# Fitting an antibody to a helical surface of mixed chemistry

How does a binder cover an oily surface that has charged side chains all around it? Burying nonpolar groups is favorable, but taking water away from a charge is costly unless a partner replaces it. That was the problem posed by a largely helical site on an anaerobic benzoate catabolism transcriptional regulator.

The target sequence: MSPESRRSNFKKLRKQLNVSQRKVSIDLGVSENHIRNIESGRGNPDIKLLFKMAMYYRKTAEELFPDLVEEAMSQTKLKIG

The starting binder, an antibody Fv: VH: QVQLQESGPGLVKPSETLSLTCTVSGFSISGAFWHWVRQAPGKGLEWLGVILSSGLTLYNTPFTSRLTISVDTSKNQFSLKLSSVTAADTAVYYCARTRSPGDFHWGQGTLVTVSS VL: EIVLTQSPDFQSVTPKEKVTITCRASQSVLEELHWYQQKPDQSPKLLIKHATELESGIPSRFSGSGSGTDFTLTINSLEAEDAATYYCQQLFDLPLTFGQGTKLEIK

Computed backbone of the complex, before any changes:
């Protein structure tokens, strides 16, 4: 996977569901700007929104946000020491 | 294929801490949502909280002051601690996994009784 | 928090009859409403996922319908082994929530 795919290709996922970013924002109950920032990698979901997106897109958290899984692994190493 | 097994003491004294561990086999603990759910005798199902392998958690509002969920990725386990228990905390406790929609896989459940 | 309200709470039913159980969500859960059967001393068993999809190994007499806020579980010819408590569950948002349950007994 290329560096550009650190986040899932949300545009492809939305096309498969035939929804816009606006439709996603309405369905998940968050602002369209917030969805846009999350999908582009400029923002991160909290655990509630992460869950809602995983269920909405029918994907695992690792599939949608592989960068967040990598960040969590780095935090675990730092804390262990 | 995935198997979840709850373990821990079946009897806990009032005011003490209830402690349970869920051992996960057949699936890595990474990448999924790991839940605790309980059911008091004769009552309905109550969601307690969730943890990701990253350590991110969300607790159901009534439990925020007493509940700690933790994960040990090296042991492929996640755990529940509920402090200051009363008889109202007597229940069957289930661990569960959500990876994707329709994938809410339950453990076998373990009864914990809170009694003197 | 999304509240799920089932109806009825309890029903005594003759074998071969059609049984309908409803679940109403306090806000839309889209299609992320799932139905479980629970027998005494057992963990809940998944019957229907995504409101309408019959889980593998579940008899075809079970069916589900609805979307958004109003959902129905139907047992189209009740058998004695169907005596159990039935729960709806939403997997749309955290906290996860369940209906209060519907207990079916055989007359």

All structures and outcomes here were predicted by computation, and none was checked by experiment. Binder residues carry the label VH or VL, and unlabelled residues belong to the target. Numbering runs sequentially along each chain and follows no antibody scheme.

## The heavy chain around Ile47 and Phe51

We begin with two changes made together, VH Leu58Phe and VH Thr98Leu. The leucine had rested against Ile47 and Lys48, and the threonine against Phe51 and Met55. Carrying both changes, the binder was predicted to attach more firmly, and this became the running best.

Each new side chain kept the same partners, although contacts elsewhere, including the salt bridge from VL Asp93 to Lys52, fell away. Larger nonpolar groups may have covered the helix more fully, but neither change can be credited alone.

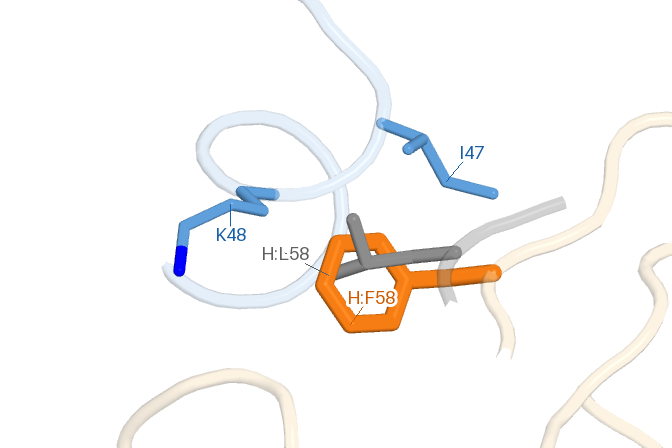
VH Leu58Phe beside Ile47 and Lys48, with the old side chain gray, the new one orange and target residues blue. In every panel, a dashed line is a polar contact in that particular model; the description keeps to bonds found in a majority of the models.

VH Phe33Gln replaced a ring that lay against Leu50, Phe51, Ala54 and Ala61. This variant showed essentially no change in computed affinity and was set aside. Glutamine kept only Phe51, while VH Leu52 regained contact with Ile47 and the Lys52 salt bridge returned, perhaps in compensation.

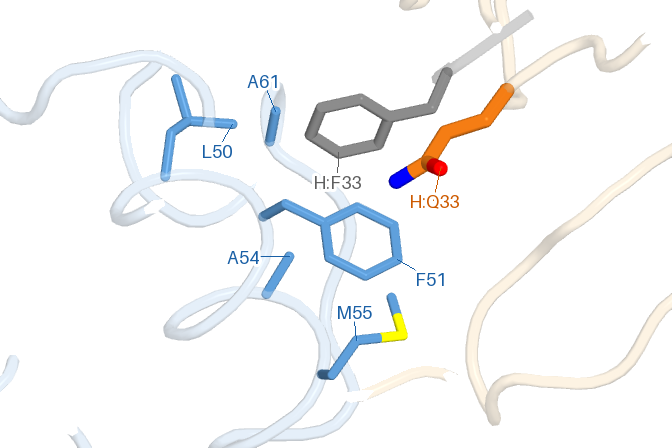
VH Phe33Gln with Leu50, Phe51, Ala54, Met55 and Ala61.

VH Ser30Tyr enlarged a residue that only grazed Glu62. Predicted affinity was maintained, so the running best stood. Tyrosine reached Glu62, Val69 and Met73, but VH Phe33 lost Ala61. Notice that a wider footprint did not by itself make a better design.

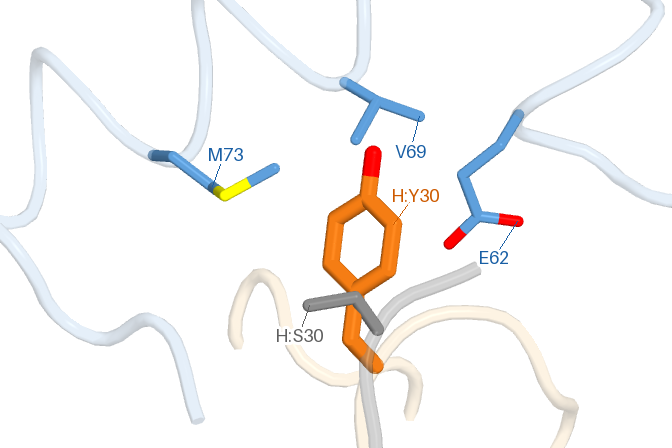
VH Ser30Tyr near Glu62, Val69 and Met73.

## Along the helix from Phe51 to Arg58

VL Glu53Arg reversed the charge of a residue that formed a salt bridge with Arg58. The binder was expected to hold about as firmly, and the change was not kept. Two positive groups now sat close together, while the Lys52 bridge reappeared. Arg58 lies in a loop, where water may have softened the repulsion.

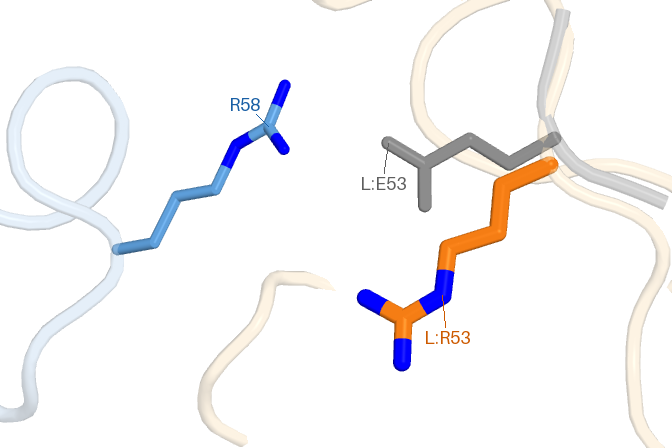
VL Glu53Arg next to Arg58.

VH His35Tyr altered a residue that just brushed Phe51. The variant brought no real change in modelled affinity, and histidine stayed. Tyrosine found no lasting partner, and the small shifts around it, with VH Phe33 trading Ala61 for Met55 and VH Arg99 reaching Thr60, apparently counted for little.

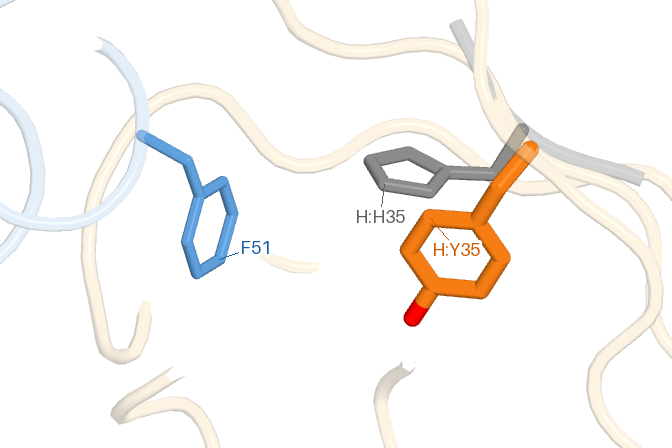
VH His35Tyr with Phe51.

VL Glu32Leu removed a glutamate that both lay against Met55 and paired with Arg58. Relative to the running best, predicted affinity increased, and the change was carried forward.

Leucine kept the Met55 contact, neighboring VL Glu31 took up a salt bridge with Arg58, and VL Asp93 again bridged Lys52. A plausible reading is that a carboxylate was poorly suited to lying on methionine, and that the acid next door could satisfy the arginine at less cost.

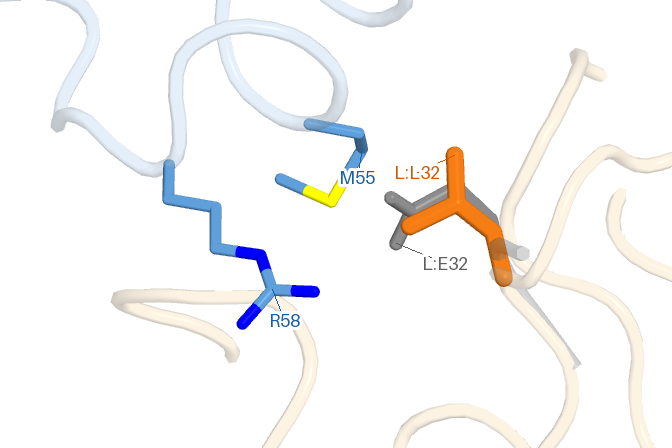
VL Glu32Leu beside Met55 and Arg58.

## The second heavy-chain loop at Ile47

VH Leu56Trp and VH Phe58Val came together, at two positions that both touched Ile47. Carrying the pair, the binder was predicted to attach with similar firmness, and neither was retained. Both new residues still met Ile47, though the Lys52 bridge was lost. Added bulk at one position may have offset its removal at the other.

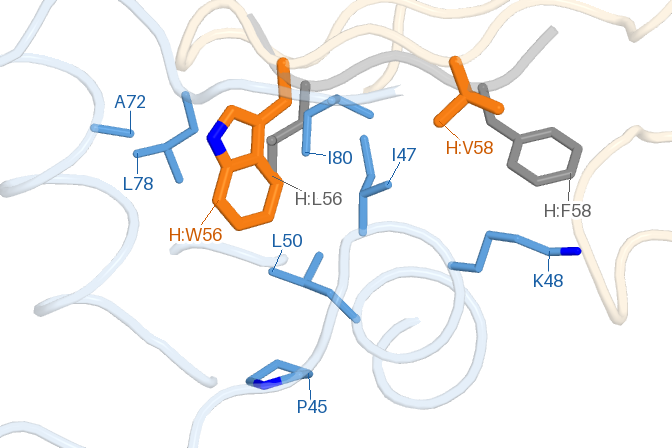
VH Leu56Trp and VH Phe58Val amid target residues including Ile47, Lys48, Leu50 and Ala72.

Another variant combined VH Leu56Ile, at that same Ile47 contact, with VL Glu53Ala, at a salt bridge to Arg58. Computed affinity hardly moved, leaving the running best in place. Isoleucine touched Ala72 as well as Ile47, and alanine had no stable contact. Either both effects were small or they cancelled.

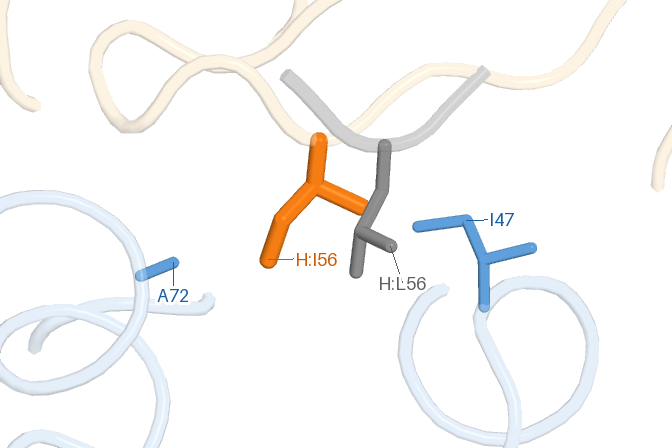
VH Leu56Ile with Ile47 and Ala72.

## The light chain facing Arg58, Lys48 and Lys52

VL Glu31Thr took away the acid that had newly paired with Arg58. Modelled affinity held level, and the glutamate stayed. Threonine only skimmed the arginine, and the Lys52 bridge dropped out. With VL Glu53 also nearby, Arg58 probably did not depend on any single partner.

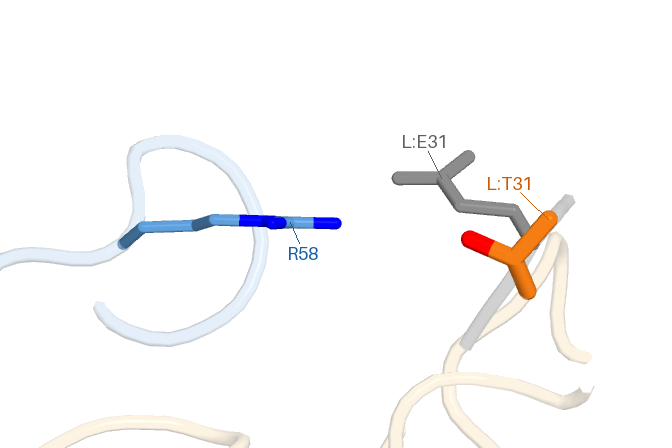
VL Glu31Thr beside Arg58.

VL Leu32Val shortened the side chain on Met55, while VL Asp93Tyr replaced the acid bridging Lys48 and Lys52. With both, the binder was expected to attach about equally well, so neither went forward.

Valine scarcely reached Met55, and tyrosine lay against Lys52 without the salt bridges. A backbone hydrogen bond from VL Leu94 to Lys48 vanished, and one from VH Gly31 to Glu62 appeared. The pairing blurs the lesson, but it hints that shedding the charge at VL position 32 mattered more than close packing.

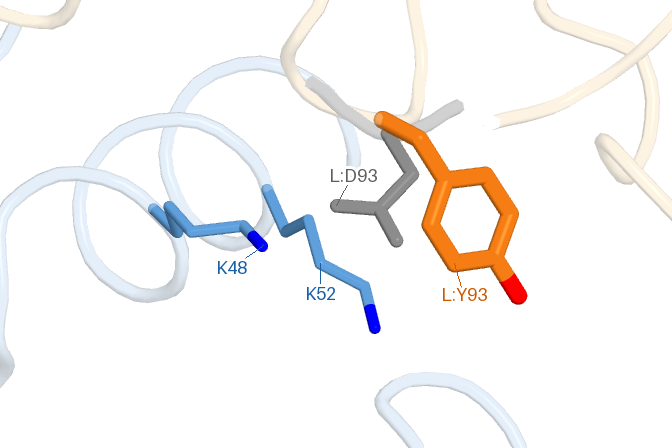
VL Asp93Tyr with Lys48 and Lys52.

## From Arg58 through Glu62 to Val69

VH Ser54Met lengthened a residue in faint contact with Ala72. This variant gave much the same predicted affinity and was dropped. Methionine settled on Val69 while VH Phe33 lost Ala61. As with the tyrosine at VH position 30, extra bulk on this flank seemed to buy little.

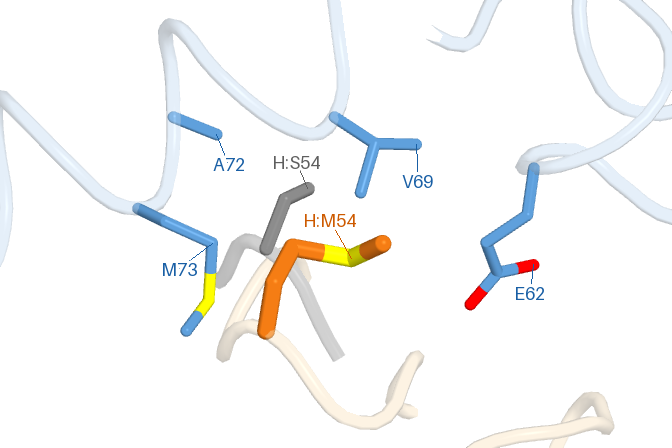
VH Ser54Met near Glu62, Val69, Ala72 and Met73.

VH Pro101Asn changed a proline in the third heavy-chain loop that leaned on Arg58. Computed affinity rose, and the variant became the running best.

The asparagine itself made no persistent contact. Instead, VH Ser100 came against Arg58, and both VH Ser53 and the backbone of VH Gly31 formed hydrogen bonds with Glu62, while VH Phe33 and VH Leu52 left Ala61. Proline restricts the backbone, so replacing it may have let the loops settle differently. The benefit appeared to be indirect.

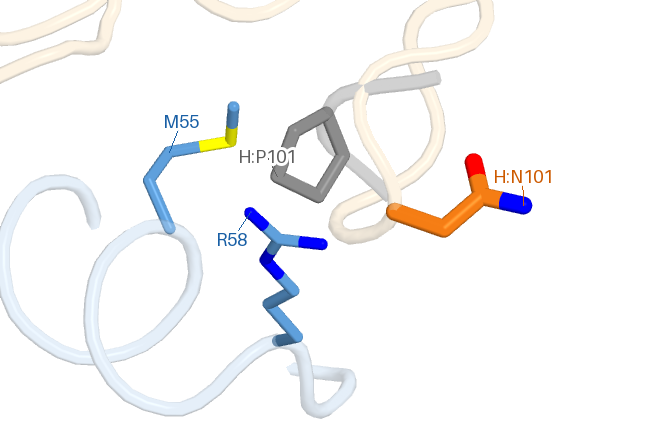
VH Pro101Asn with Met55 and Arg58.

VL His50Glu replaced a histidine that lay against Arg58 and hydrogen-bonded to it. Carrying glutamate, the binder was predicted to hold with about equal firmness, and histidine remained. A salt bridge to Arg58 formed, but VL Leu91 lost contact with Met55. Another acid probably offered little to an arginine already paired with acids.

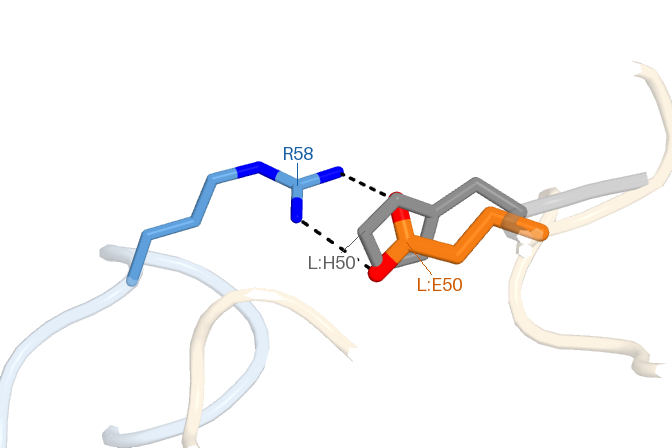
VL His50Glu next to Arg58.

VH Leu52Met was joined by VL Glu53Asp. The leucine had lightly touched Ile47, Leu50 and Ala61, and the glutamate had bridged to Arg58. The variant showed no appreciable change in modelled affinity and was not adopted. Methionine fitted against Leu50 and Ala61, while the shorter aspartate lost the arginine. Together with the earlier changes at VL position 53, this suggested a dispensable bridge.

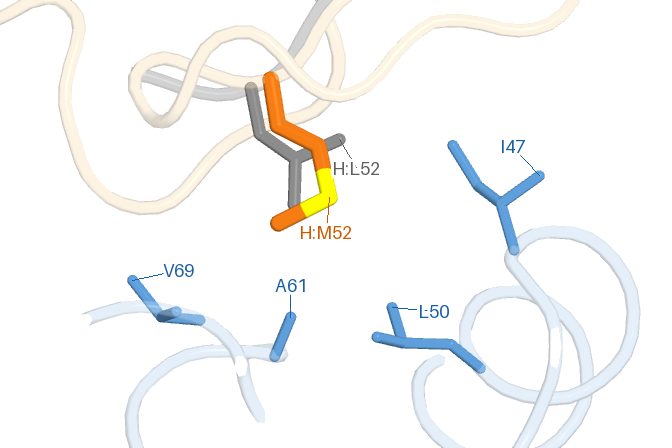
VH Leu52Met among Ile47, Leu50, Ala61 and Val69.

## The flanks at Tyr56 and Ile47

VL Leu30Glu put an acid where leucine had rested on Asp27 and Tyr56. With the running best as reference, predicted affinity decreased, and leucine was kept.

Glutamate gave up that packing and brought its negative charge close to Asp27. In addition, VL Leu91 lost Met55 and VL Phe92 lost Leu28. Repulsion and the loss of nonpolar cover likely combined to unsettle this side of the light chain.

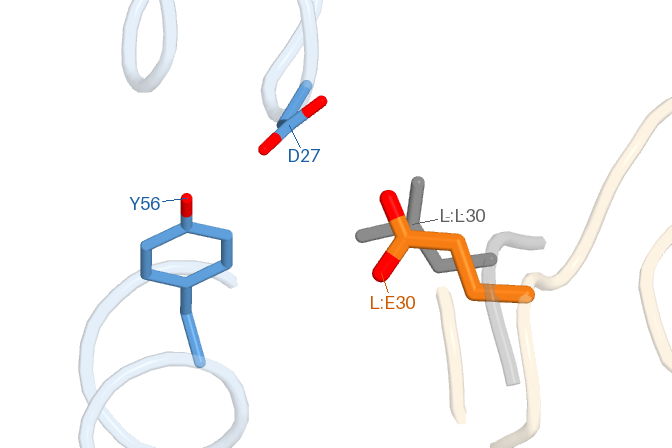
VL Leu30Glu beside Asp27 and Tyr56.

VH Phe58Tyr added a hydroxyl to the ring lying on Ile47 and Lys48. The binder was expected to attach about as firmly as before, and phenylalanine stayed. Tyrosine had the same partners, suggesting that the hydroxyl neither helped nor obstructed.

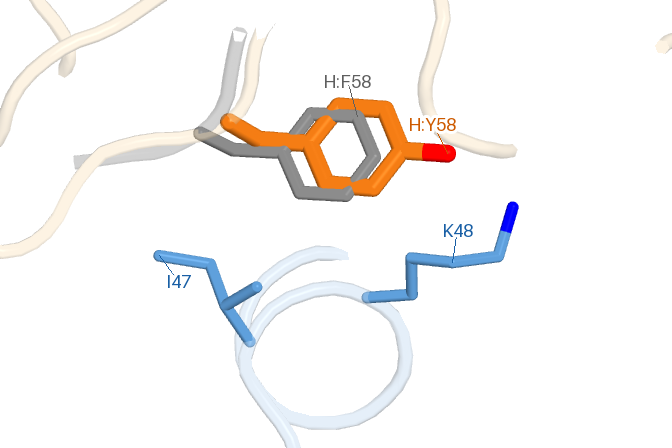
VH Phe58Tyr with Ile47 and Lys48.

## The interface as a whole

The best design overall carried VH Leu58Phe, VH Thr98Leu, VH Pro101Asn and VL Glu32Leu. It was predicted to bind far better than the start, with a confidently modelled interface.

Its sequence: VH: QVQLQESGPGLVKPSETLSLTCTVSGFSISGAFWHWVRQAPGKGLEWLGVILSSGLTFYNTPFTSRLTISVDTSKNQFSLKLSSVTAADTAVYYCARLRSNGDFHWGQGTLVTVSS VL: EIVLTQSPDFQSVTPKEKVTITCRASQSVLELLHWYQQKPDQSPKLLIKHATELESGIPSRFSGSGSGTDFTLTINSLEAEDAATYYCQQLFDLPLTFGQGTKLEIK

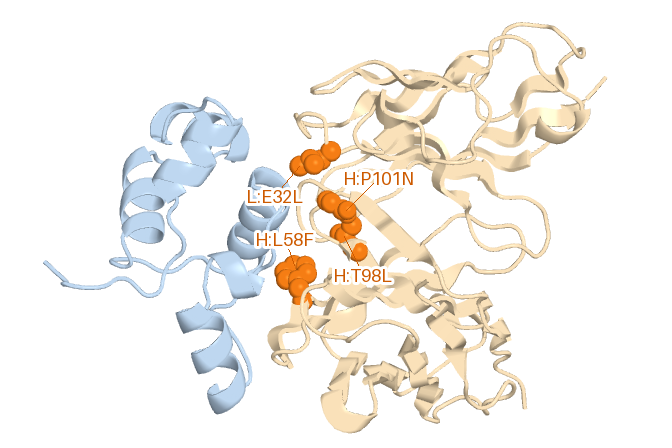
The whole final complex, with the target pale blue, the binder pale orange and side chains that differ from the start as orange spheres.

So what does this target want? The predictions favored nonpolar cover along the helix bearing Ile47, Phe51 and Met55. VH Leu56 and VH Phe58 covered Ile47. VH Phe33, VH Leu98, VL Leu94 and VL Leu96 surrounded Phe51, although glutamine was tolerated at VH position 33. VH Leu98 and VL Leu91 met Met55, and a nonpolar residue was preferred to an acid at nearby VL position 32.

Around that core, the favored design offered VL Glu31, VL His50 and VL Glu53 to Arg58, and VL Asp93 to the lysines, though none appeared indispensable. It had asparagine rather than proline at VH position 101, with VH Ser100 meeting Arg58 and Lys59, and hydrogen bonds from VH Gly31 and VH Ser53 to Glu62.

The predictions gave little reason to add bulk near Val69 or more negative charge around Arg58. They favored keeping leucine at VL position 30 against Tyr56, and avoiding an acid either there, beside Asp27, or pressed against Met55.